The target was a type II toxin-antitoxin system RelE/ParE family toxin from Oscillospiraceae.

Target sequence: MYKLKITPAAAGDLAEISAYISMQLHNPQAARRIAKNITHDLRLLQQNPHLGFSVSSKIGRETNLRALLSGNYFLFYCVENETIQISRILDGRQDYLRVLFRTEEEK

Starting nanobody, numbered sequentially along the chain: QVQLVESGGGSVQAGGSLRLSCVASGDIDSIVTMGWFRQAPGKEREGVAALLKDFEFEYYADSVKGRFTVSLDNAKNTVYLQMNSLKPEDTALYYCAAGEEFSSRRLRAEEYNYWGQGTQVTVSA

Predicted structure:
């Protein structure tokens, strides 16, 4: 089974998603359900790291970044040395390629 | 629906070490965060350490960084707190906690849904 790691950026993405749903939308039950769904899909990735698609084919350039759709969220990750590192978790209904590849100054 | 049982507390002299254990049982698939808290007499309960259950992503209070390490054995559903270089001010009742939401405030007690009964740690000068 592959080891899971998460970047500080992706951990922040999870916290923002949960806080938005739980506190701004006043729906902690949905926040828990989304956490459960993401956790389930991460465990599927540990069994099969290639379950997601390669981002290279979507953007037409070389990258080791992969993505898996979990509900309405893309889990962006890389695989190396029997480790899956989650790099970002972004809403799939937005222009996530722009968010994923924009510079620090635009954020 | 989640039960947490702490163990490993005891008395030790300053500079010593202890390892606390917390066994989780029940509906543990819903848990995403686990943490350790402590409460000294006359003080508010404070967060000590936490981790995201499925990742190697750990959080520590400034007062314990470099001395305490939180870890998880998923096969045993057990979270550990390794406490080294213990000081008398570490004396407290230590609690294990578990949460069902991802949260940026992982050392805040209100972010946790389930609690153990606590295990006493006493550090003598």
């Amino acid at each position: 089974m592959y080891k899971l790691k998460i970047t500080p950026a992706a951990a922040g993405d999870l916290a923002e998603i949960s806080a938005y749903i739980s506190m701004q939308l006043h729906n902690p039950q949905a926040a828990r359900r989304i956490a459960k769904n993401i956790t389930h899909d991460l465990r599927l990735l540990q069994q099969n790291p290639h379950l997601g698609f390669s981002v290279s084919s979507k953007i037409g350039r070389e990258t080791n970044l992969r993505a898996l759709l979990s509900g309405n969220y893309f889990l962006f990750y890389c695989v190396e040395n029997e480790t899956i590192q989650i790099s970002r978790i972004l809403d799939g209904r937005q222009d996530y390629l722009r968010v994923l590849f924009r510079t620090e100054e635009e954020k | 629906q989640v039960q947490l049982v702490e163990s490993g507390g005891g008395s030790v002299q300053a500079g010593g070490s202890l390892r606390l254990s917390c066994v989780a049982s029940g509906d543990i698939d819903s848990i995403v965060t686990m943490g350790w808290f402590r409460q000294a007499p006359g003080k508010e309960r404070e967060g000590v350490a936490a981790l995201l259950k499925d990742f190697e992503f750990e959080y520590y209070a400034d007062s314990v960084k470099g001395r305490f390490t939180v870890s998880l054995d998923n096969a045993k559903n057990t979270v550990y707190l390794q406490m080294n270089s213990l000081k008398p001010e570490d004396t407290a009742l230590y609690y294990c906690a578990a949460g069902e939401e991802f949260s940026s405030r992982r050392l805040r007690a209100e972010e946790y849904n389930y609690w153990g009964q606590g295990t006493q740690v006493t550090v003598s000068a």

All structures and binding effects described here were predicted by computation rather than measured.

## Step 1: Position 32

The change was V to A at position 32, in CDR1, where valine grazed the target's A35 and T39. Computationally, the binder carrying it compared unfavorably with the reference, the best design so far, which was initially the starting nanobody. Alanine made no lasting target contact, suggesting that even valine's light touch was useful.

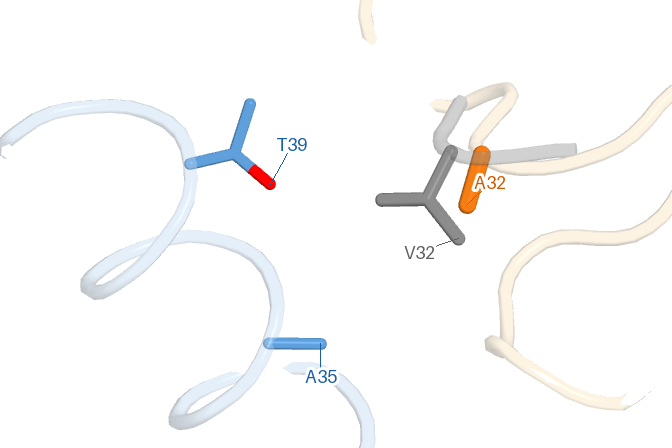
V to A at position 32 near target A35 and T39, with the old side chain gray, the new one orange and target residues blue. The close-ups each come from a single predicted structure, whose polar contacts are dashed; the text follows the consensus of the predictions, so the two can differ.

## Step 2: Position 101

The change was E to L at position 101, in CDR3, where glutamate lay against the target's R32 and formed a salt bridge. With leucine, the binder likely ranked above the reference, and the change was kept. Leucine packed against target A31 as well as R32. Covering this helical surface with a nonpolar side chain was apparently worth more than the charge pair.

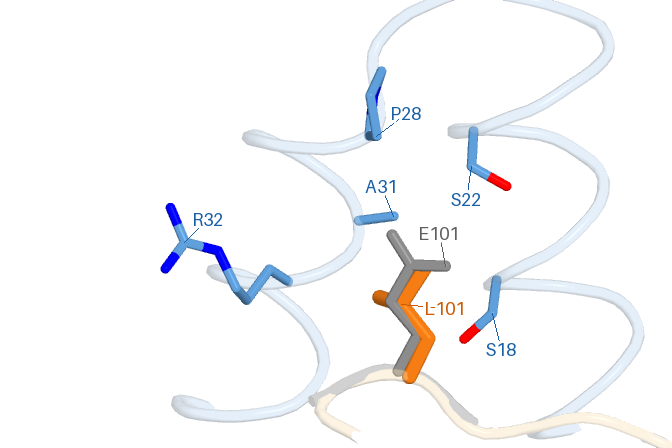
E to L at position 101, with target S18, A31 and R32.

## Step 3: Positions 57, 100 and 102

The changes were F to I at position 57, E to R at position 100 and F to W at position 102. In CDR2, F57 contacted the target's I6, P8 and A11. In CDR3, E100 paired with target R32, and F102 rested on target L14 and A35.

The target was predicted to find this variant a far looser partner, and it was discarded. No reliable complex emerged. Charge repulsion at 100 or crowding at 102 was plausible, but neither was isolated.

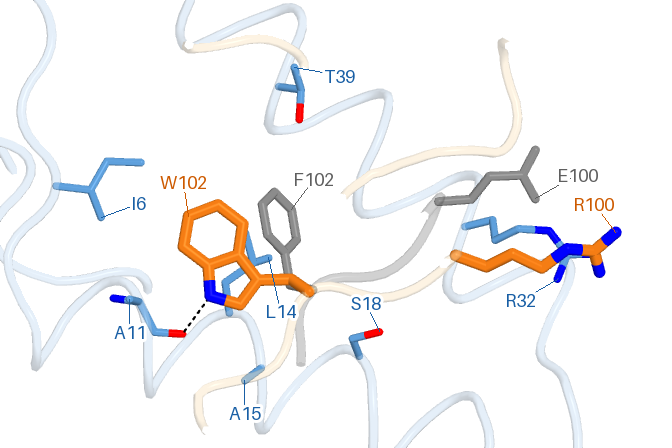
F to W at position 102 and E to R at position 100, with target L14, R32 and T39.

## Step 4: Position 104

The change was S to R at position 104, in CDR3, where serine brushed the target's A15. The variant was expected to outperform the reference as a binder, and replaced it.

Arginine lay across target G12 and A15 and formed a salt bridge with E16, its length and charge plausibly suiting small helix residues beside an acid. Binder E56 also gained contact with target K3, while L101 and F102 engaged target S18 through packing and a backbone hydrogen bond, respectively.

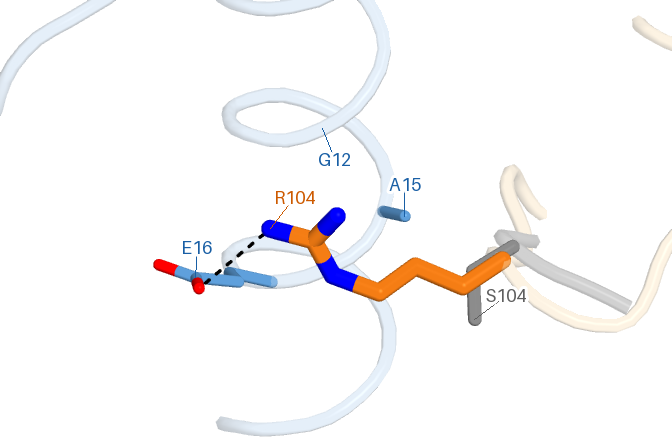
S to R at position 104, with target G12, A15 and E16.

## Step 5: Position 100

The change was E to G at position 100, where glutamate packed and paired with the target's R32. When introduced, it impaired predicted binding and was dropped. Glycine only skimmed target R32 and A35. Losing the salt bridge probably mattered, and glycine may also have loosened the loop.

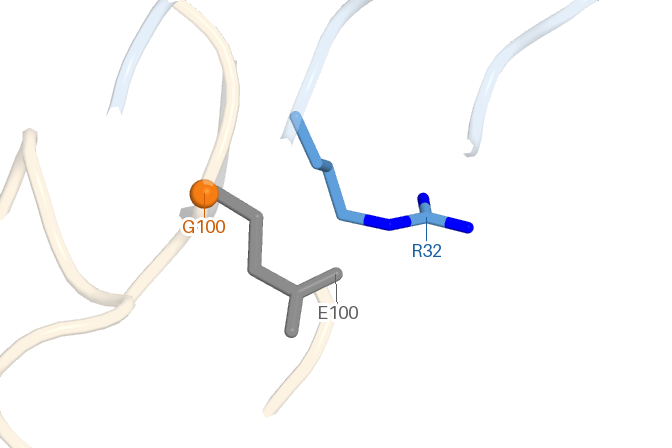
E to G at position 100, with target R32.

## Step 6: Positions 101, 103 and 104

The changes were L to M at position 101, S to R at position 103 and R to Q at position 104. L101 covered the target's S18, A31 and R32, and S103 grazed A15. R104 contacted target G12, A15 and E16.

Computationally, this binder compared very unfavorably with the reference, which stayed. M101 retained only target R32, Q104 only A15, and R103 merely brushed A15 and S22. Binder F102 lost its hydrogen bond to target S18. New contacts, from binder E56 to target K5 and binder R106 to the target A11 backbone, apparently could not compensate. No single change could be blamed.

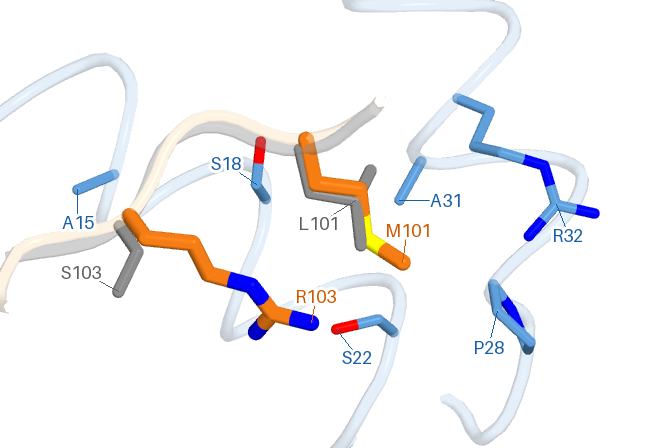
L to M at position 101 and S to R at position 103, with target A15, S18, S22, A31 and R32.

## Step 7: Position 100

The change was E to P at position 100, replacing an acidic partner of the target's R32. With proline, the binder likely ranked below the reference, so glutamate stayed. Proline still packed against R32, and binder E56 gained contact with target K5, but the salt bridge was gone. Together with the glycine result, this suggested that the charge mattered.

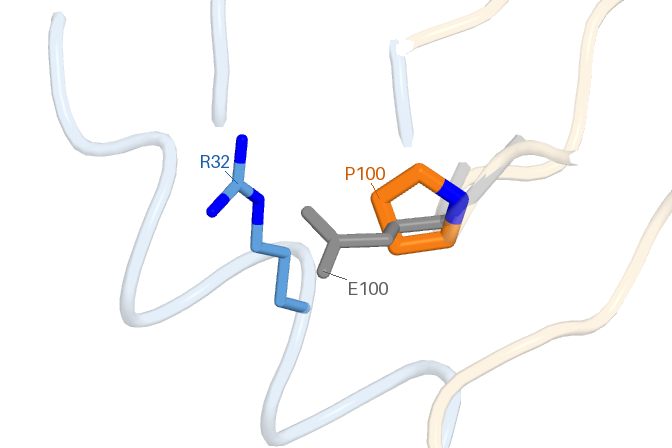
E to P at position 100, with target R32.

## Step 8: Position 101

The change was L to R at position 101, where leucine sat against the target's S18, A31 and R32. The target was predicted to find this a much looser partner, and leucine remained. Arginine made only glancing contact with target S18, S22 and M23. Repulsion from target R32 probably turned it away from the surface leucine had covered.

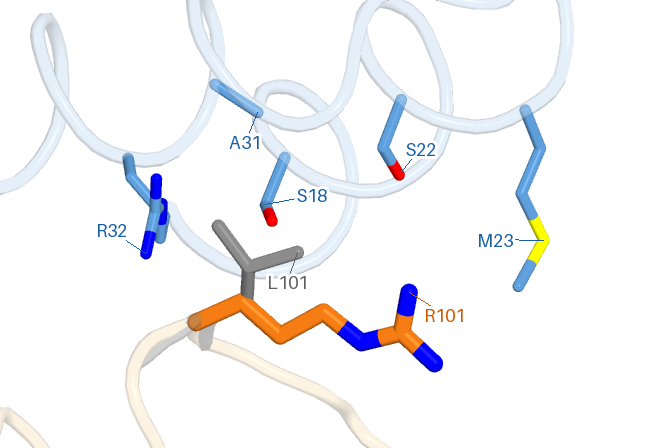
L to R at position 101, with target S18, S22, M23, A31 and R32.

## Step 9: Position 102

The change was F to I at position 102. Phenylalanine packed against the target's L14 and A35 and made a backbone hydrogen bond with S18. The reference was expected to remain by far the better binder, and was retained. The variant could not be placed confidently on the target. A shorter, branched side chain probably could not fill the ring's space between the helices.

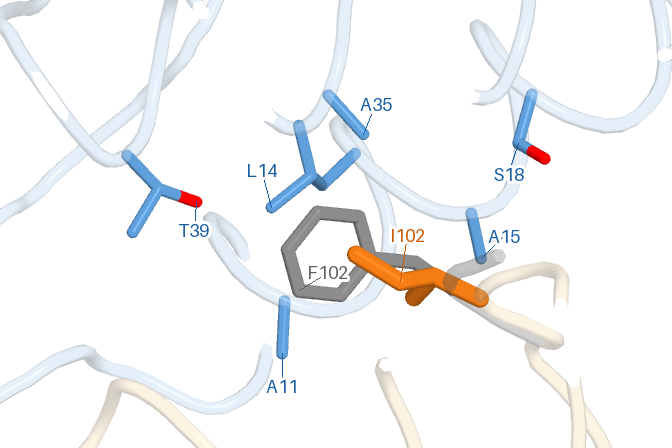
F to I at position 102, with target L14, S18 and A35.

## Step 10: Positions 55, 57 and 101

The changes were F to W at position 55, F to W at position 57 and L to S at position 101. F55 nestled among the target's L4, K5, I6, L14 and L42. F57 touched target I6, P8 and A11, and L101 covered S18, A31 and R32.

Together they severely impaired predicted binding and were rejected. No dependable binding arrangement was found. The larger rings may have crowded CDR2 while serine gave up packing, but these effects were inseparable.

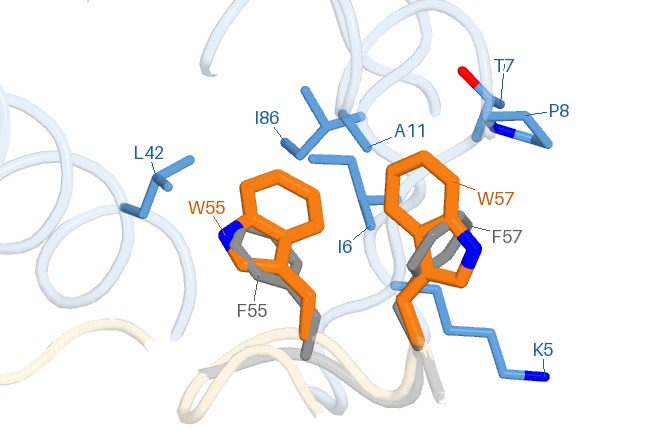
F to W at positions 55 and 57, laid onto the reference's pose, with target K5, I6, P8 and L42.

## Step 11: Position 52

The change was L to F at position 52, in CDR2, where leucine lightly touched the target's I6 and A11. Computationally, the variant bound less well than the reference and was set aside. Phenylalanine packed more fully against target A11, so the contacts did not explain the decline.

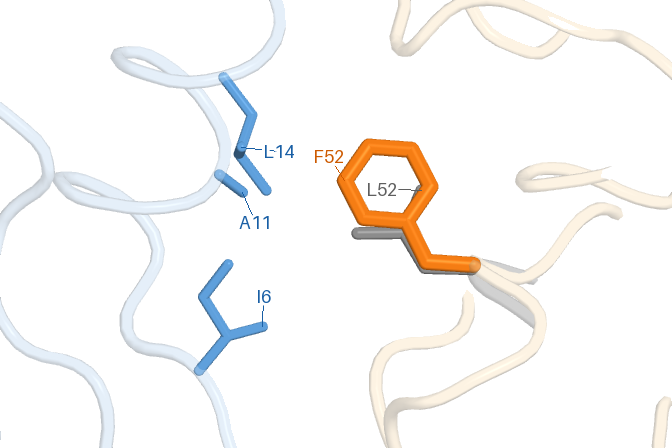
L to F at position 52, with target I6 and A11.

## Step 12: Position 55

The change was F to V at position 55, whose ring contacted the target's L4, K5, I6, L14 and L42. With valine, the binder likely ranked below the reference, which was kept. Valine reached only target L4 and I6, although binder V32 gained packing on target A35. It seemed too short to span this largely hydrophobic site between strand and helices.

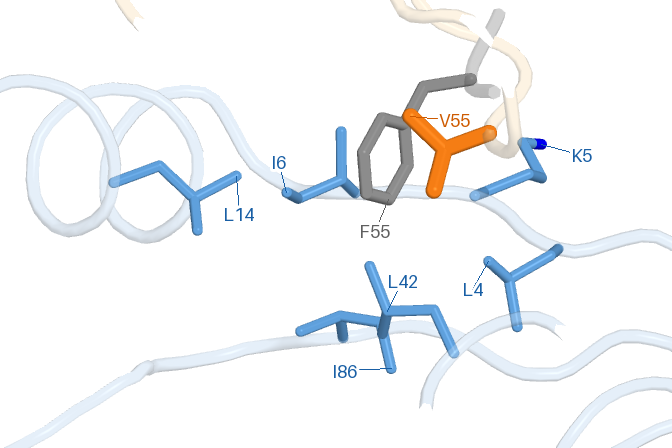
F to V at position 55, with target L4, K5, I6, L14 and L42.

## Step 13: Position 101

The change was L to E at position 101, restoring the original residue where leucine touched the target's S18, A31 and R32. The target was predicted to find this a looser partner, so leucine stayed.

Glutamate regained the salt bridge to target R32 but lost S18 and A31. Binder R104 lost contact with target G12, while binder R106 gained a hydrogen bond to the target A11 backbone. As in step 2, broader packing seemed to outweigh charge pairing here.

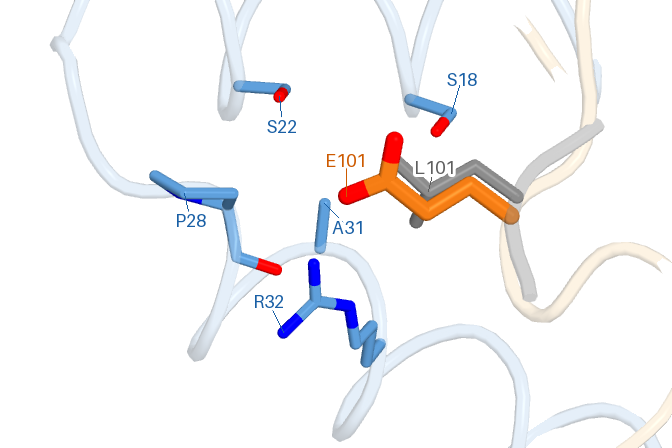
L to E at position 101, with target S18, A31 and R32.

## Step 14: Positions 57, 99 and 113

The changes were F to Y at position 57, G to A at position 99 and N to D at position 113. F57 lay against the target's I6, P8 and A11, while G99 and N113, in CDR3, had no persistent target contacts.

The variant was expected to outperform the reference as a binder, and all three changes were carried forward. Y57 kept target I6 and P8, and A99 and D113 made no stable contact. The interface did not explain the gain, and no change could be credited alone.

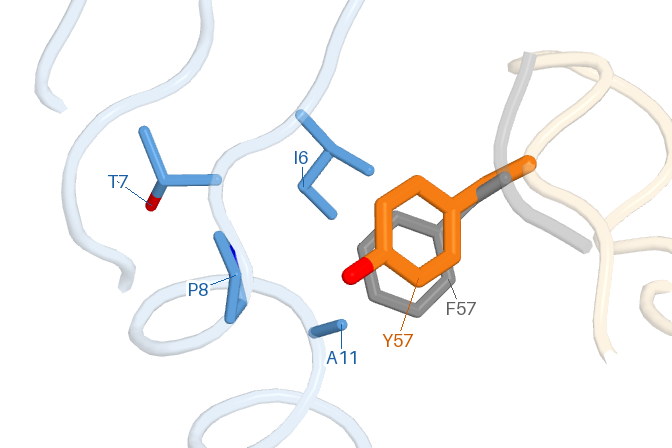
F to Y at position 57, with target I6, P8 and A11.

## Step 15: Position 102

The change was F to I at position 102, this time in the updated reference. The ring contacted the target's L14, A35 and T39, alongside the backbone hydrogen bond with S18. Isoleucine sharply impaired predicted binding and was rejected. Again no trustworthy complex emerged, supporting the idea that F102 was an anchor.

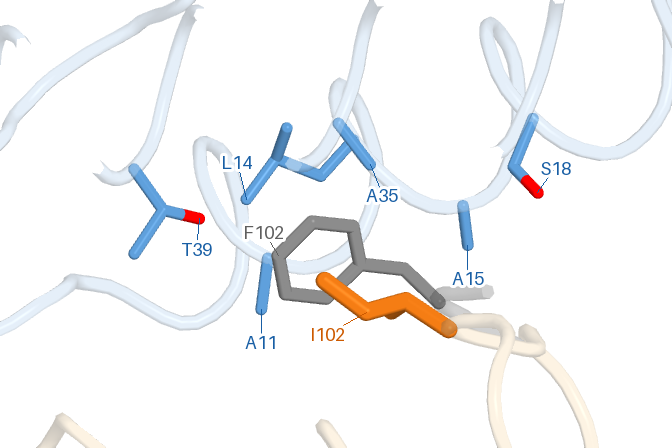
F to I at position 102, with target L14, S18, A35 and T39.

## Step 16: Position 104

The change was R to S at position 104, where arginine covered the target's G12 and A15 and paired with E16. Computationally, the variant bound comparably to the reference, which stayed.

Serine only grazed target A15, while binder L52 gained packing on target A11. Near target R43, binder D29 lost a salt bridge, but a like-charge encounter with binder K53 also disappeared. These shifts may have balanced out, and arginine's advantage in step 4 apparently depended on context.

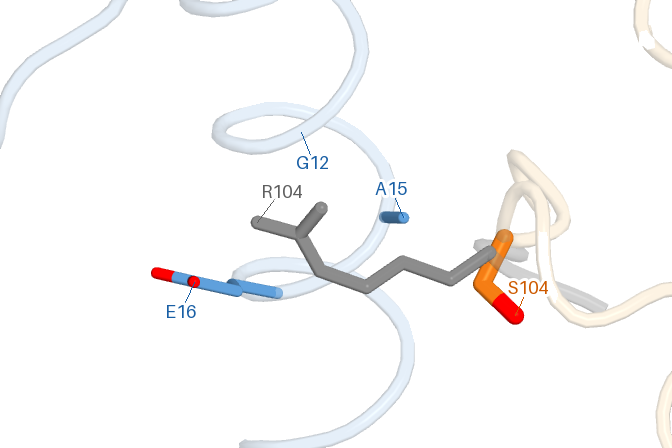
R to S at position 104, with target G12, A15 and E16.

## Step 17: Positions 29, 57 and 104

The changes were D to R at position 29, Y to F at position 57 and R to M at position 104. D29, in CDR1, paired with the target's R43. Y57 contacted target I6 and P8, and R104 engaged G12, A15 and E16.

With these changes, the binder likely ranked far below the reference, and none was kept. Its placement on the target was uncertain. Repulsion between binder R29 and target R43 was a possible cause, untested alone.

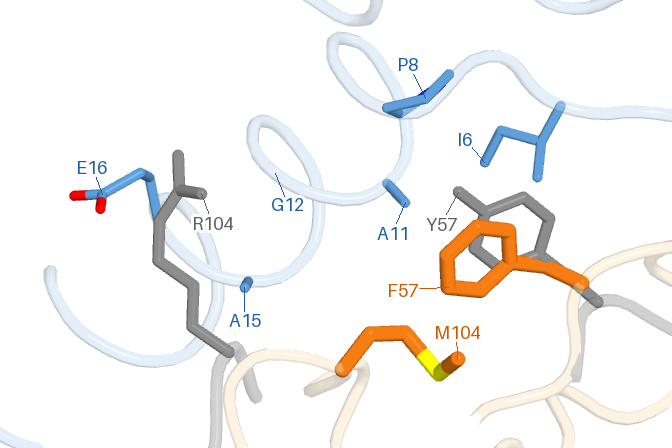
R to M at position 104 and Y to F at position 57, laid onto the reference's pose, with target I6, P8, A15 and E16.

## Step 18: Position 29

The change was D to E at position 29, where aspartate formed a salt bridge with the target's R43. The target was predicted to find this an essentially unchanged partner, and aspartate stayed. Glutamate only brushed target K36 and R43, suggesting that a nearby negative charge might suffice without that particular bridge.

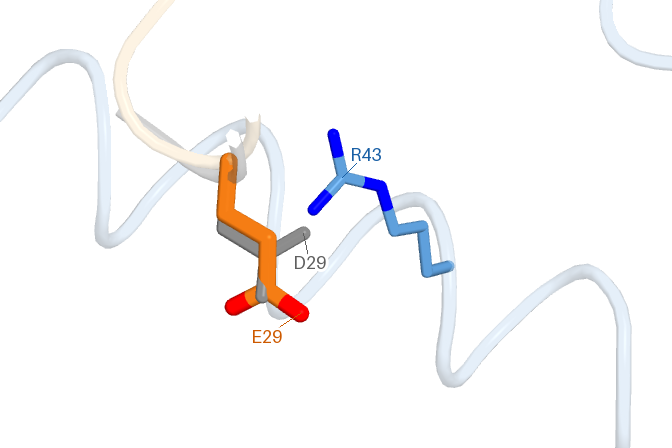
D to E at position 29, with target R43.

## The resulting design

The best design was the reference from step 14, carrying Y57, A99, L101, R104 and D113. It was predicted to bind far better than the starting nanobody, with a confidently modelled interface.

Final sequence: QVQLVESGGGSVQAGGSLRLSCVASGDIDSIVTMGWFRQAPGKEREGVAALLKDFEYEYYADSVKGRFTVSLDNAKNTVYLQMNSLKPEDTALYYCAAAELFSRRRLRAEEYDYWGQGTQVTVSA

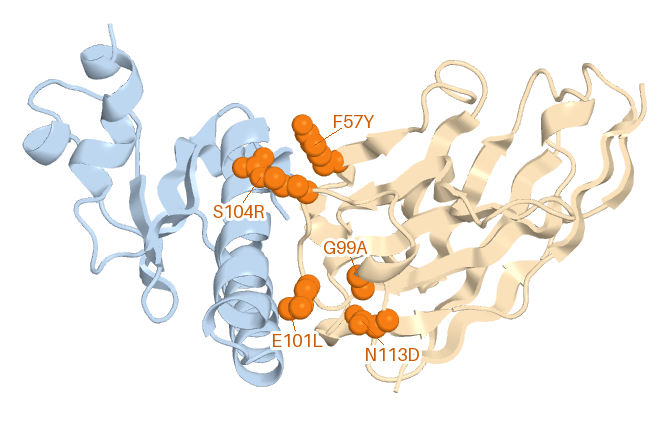
The final complex, with the target pale blue, the binder pale orange and side chains differing from the start as orange spheres.

The predictions favored a hydrophobic center: binder F102 against target L14, A35 and T39, and binder F55 spanning the L4 to I6 strand, L14 and L42. Around it, they favored nonpolar L101 over target S18, A31 and R32, and retained an aromatic residue at binder position 57 against target I6 and P8.

They also favored acids facing the target's basic helix, most clearly binder E100 at R32. Binder D27 paired with target K36, and D29 and D54 with R43, though their individual importance was not established. Binder R104 complemented target E16 but was dispensable in the final background.

The predictions argued against smaller side chains at binder positions 32, 55 and 102, phenylalanine at 52, removing the acid at 100, and either charge at 101, especially a positive one beside target R32.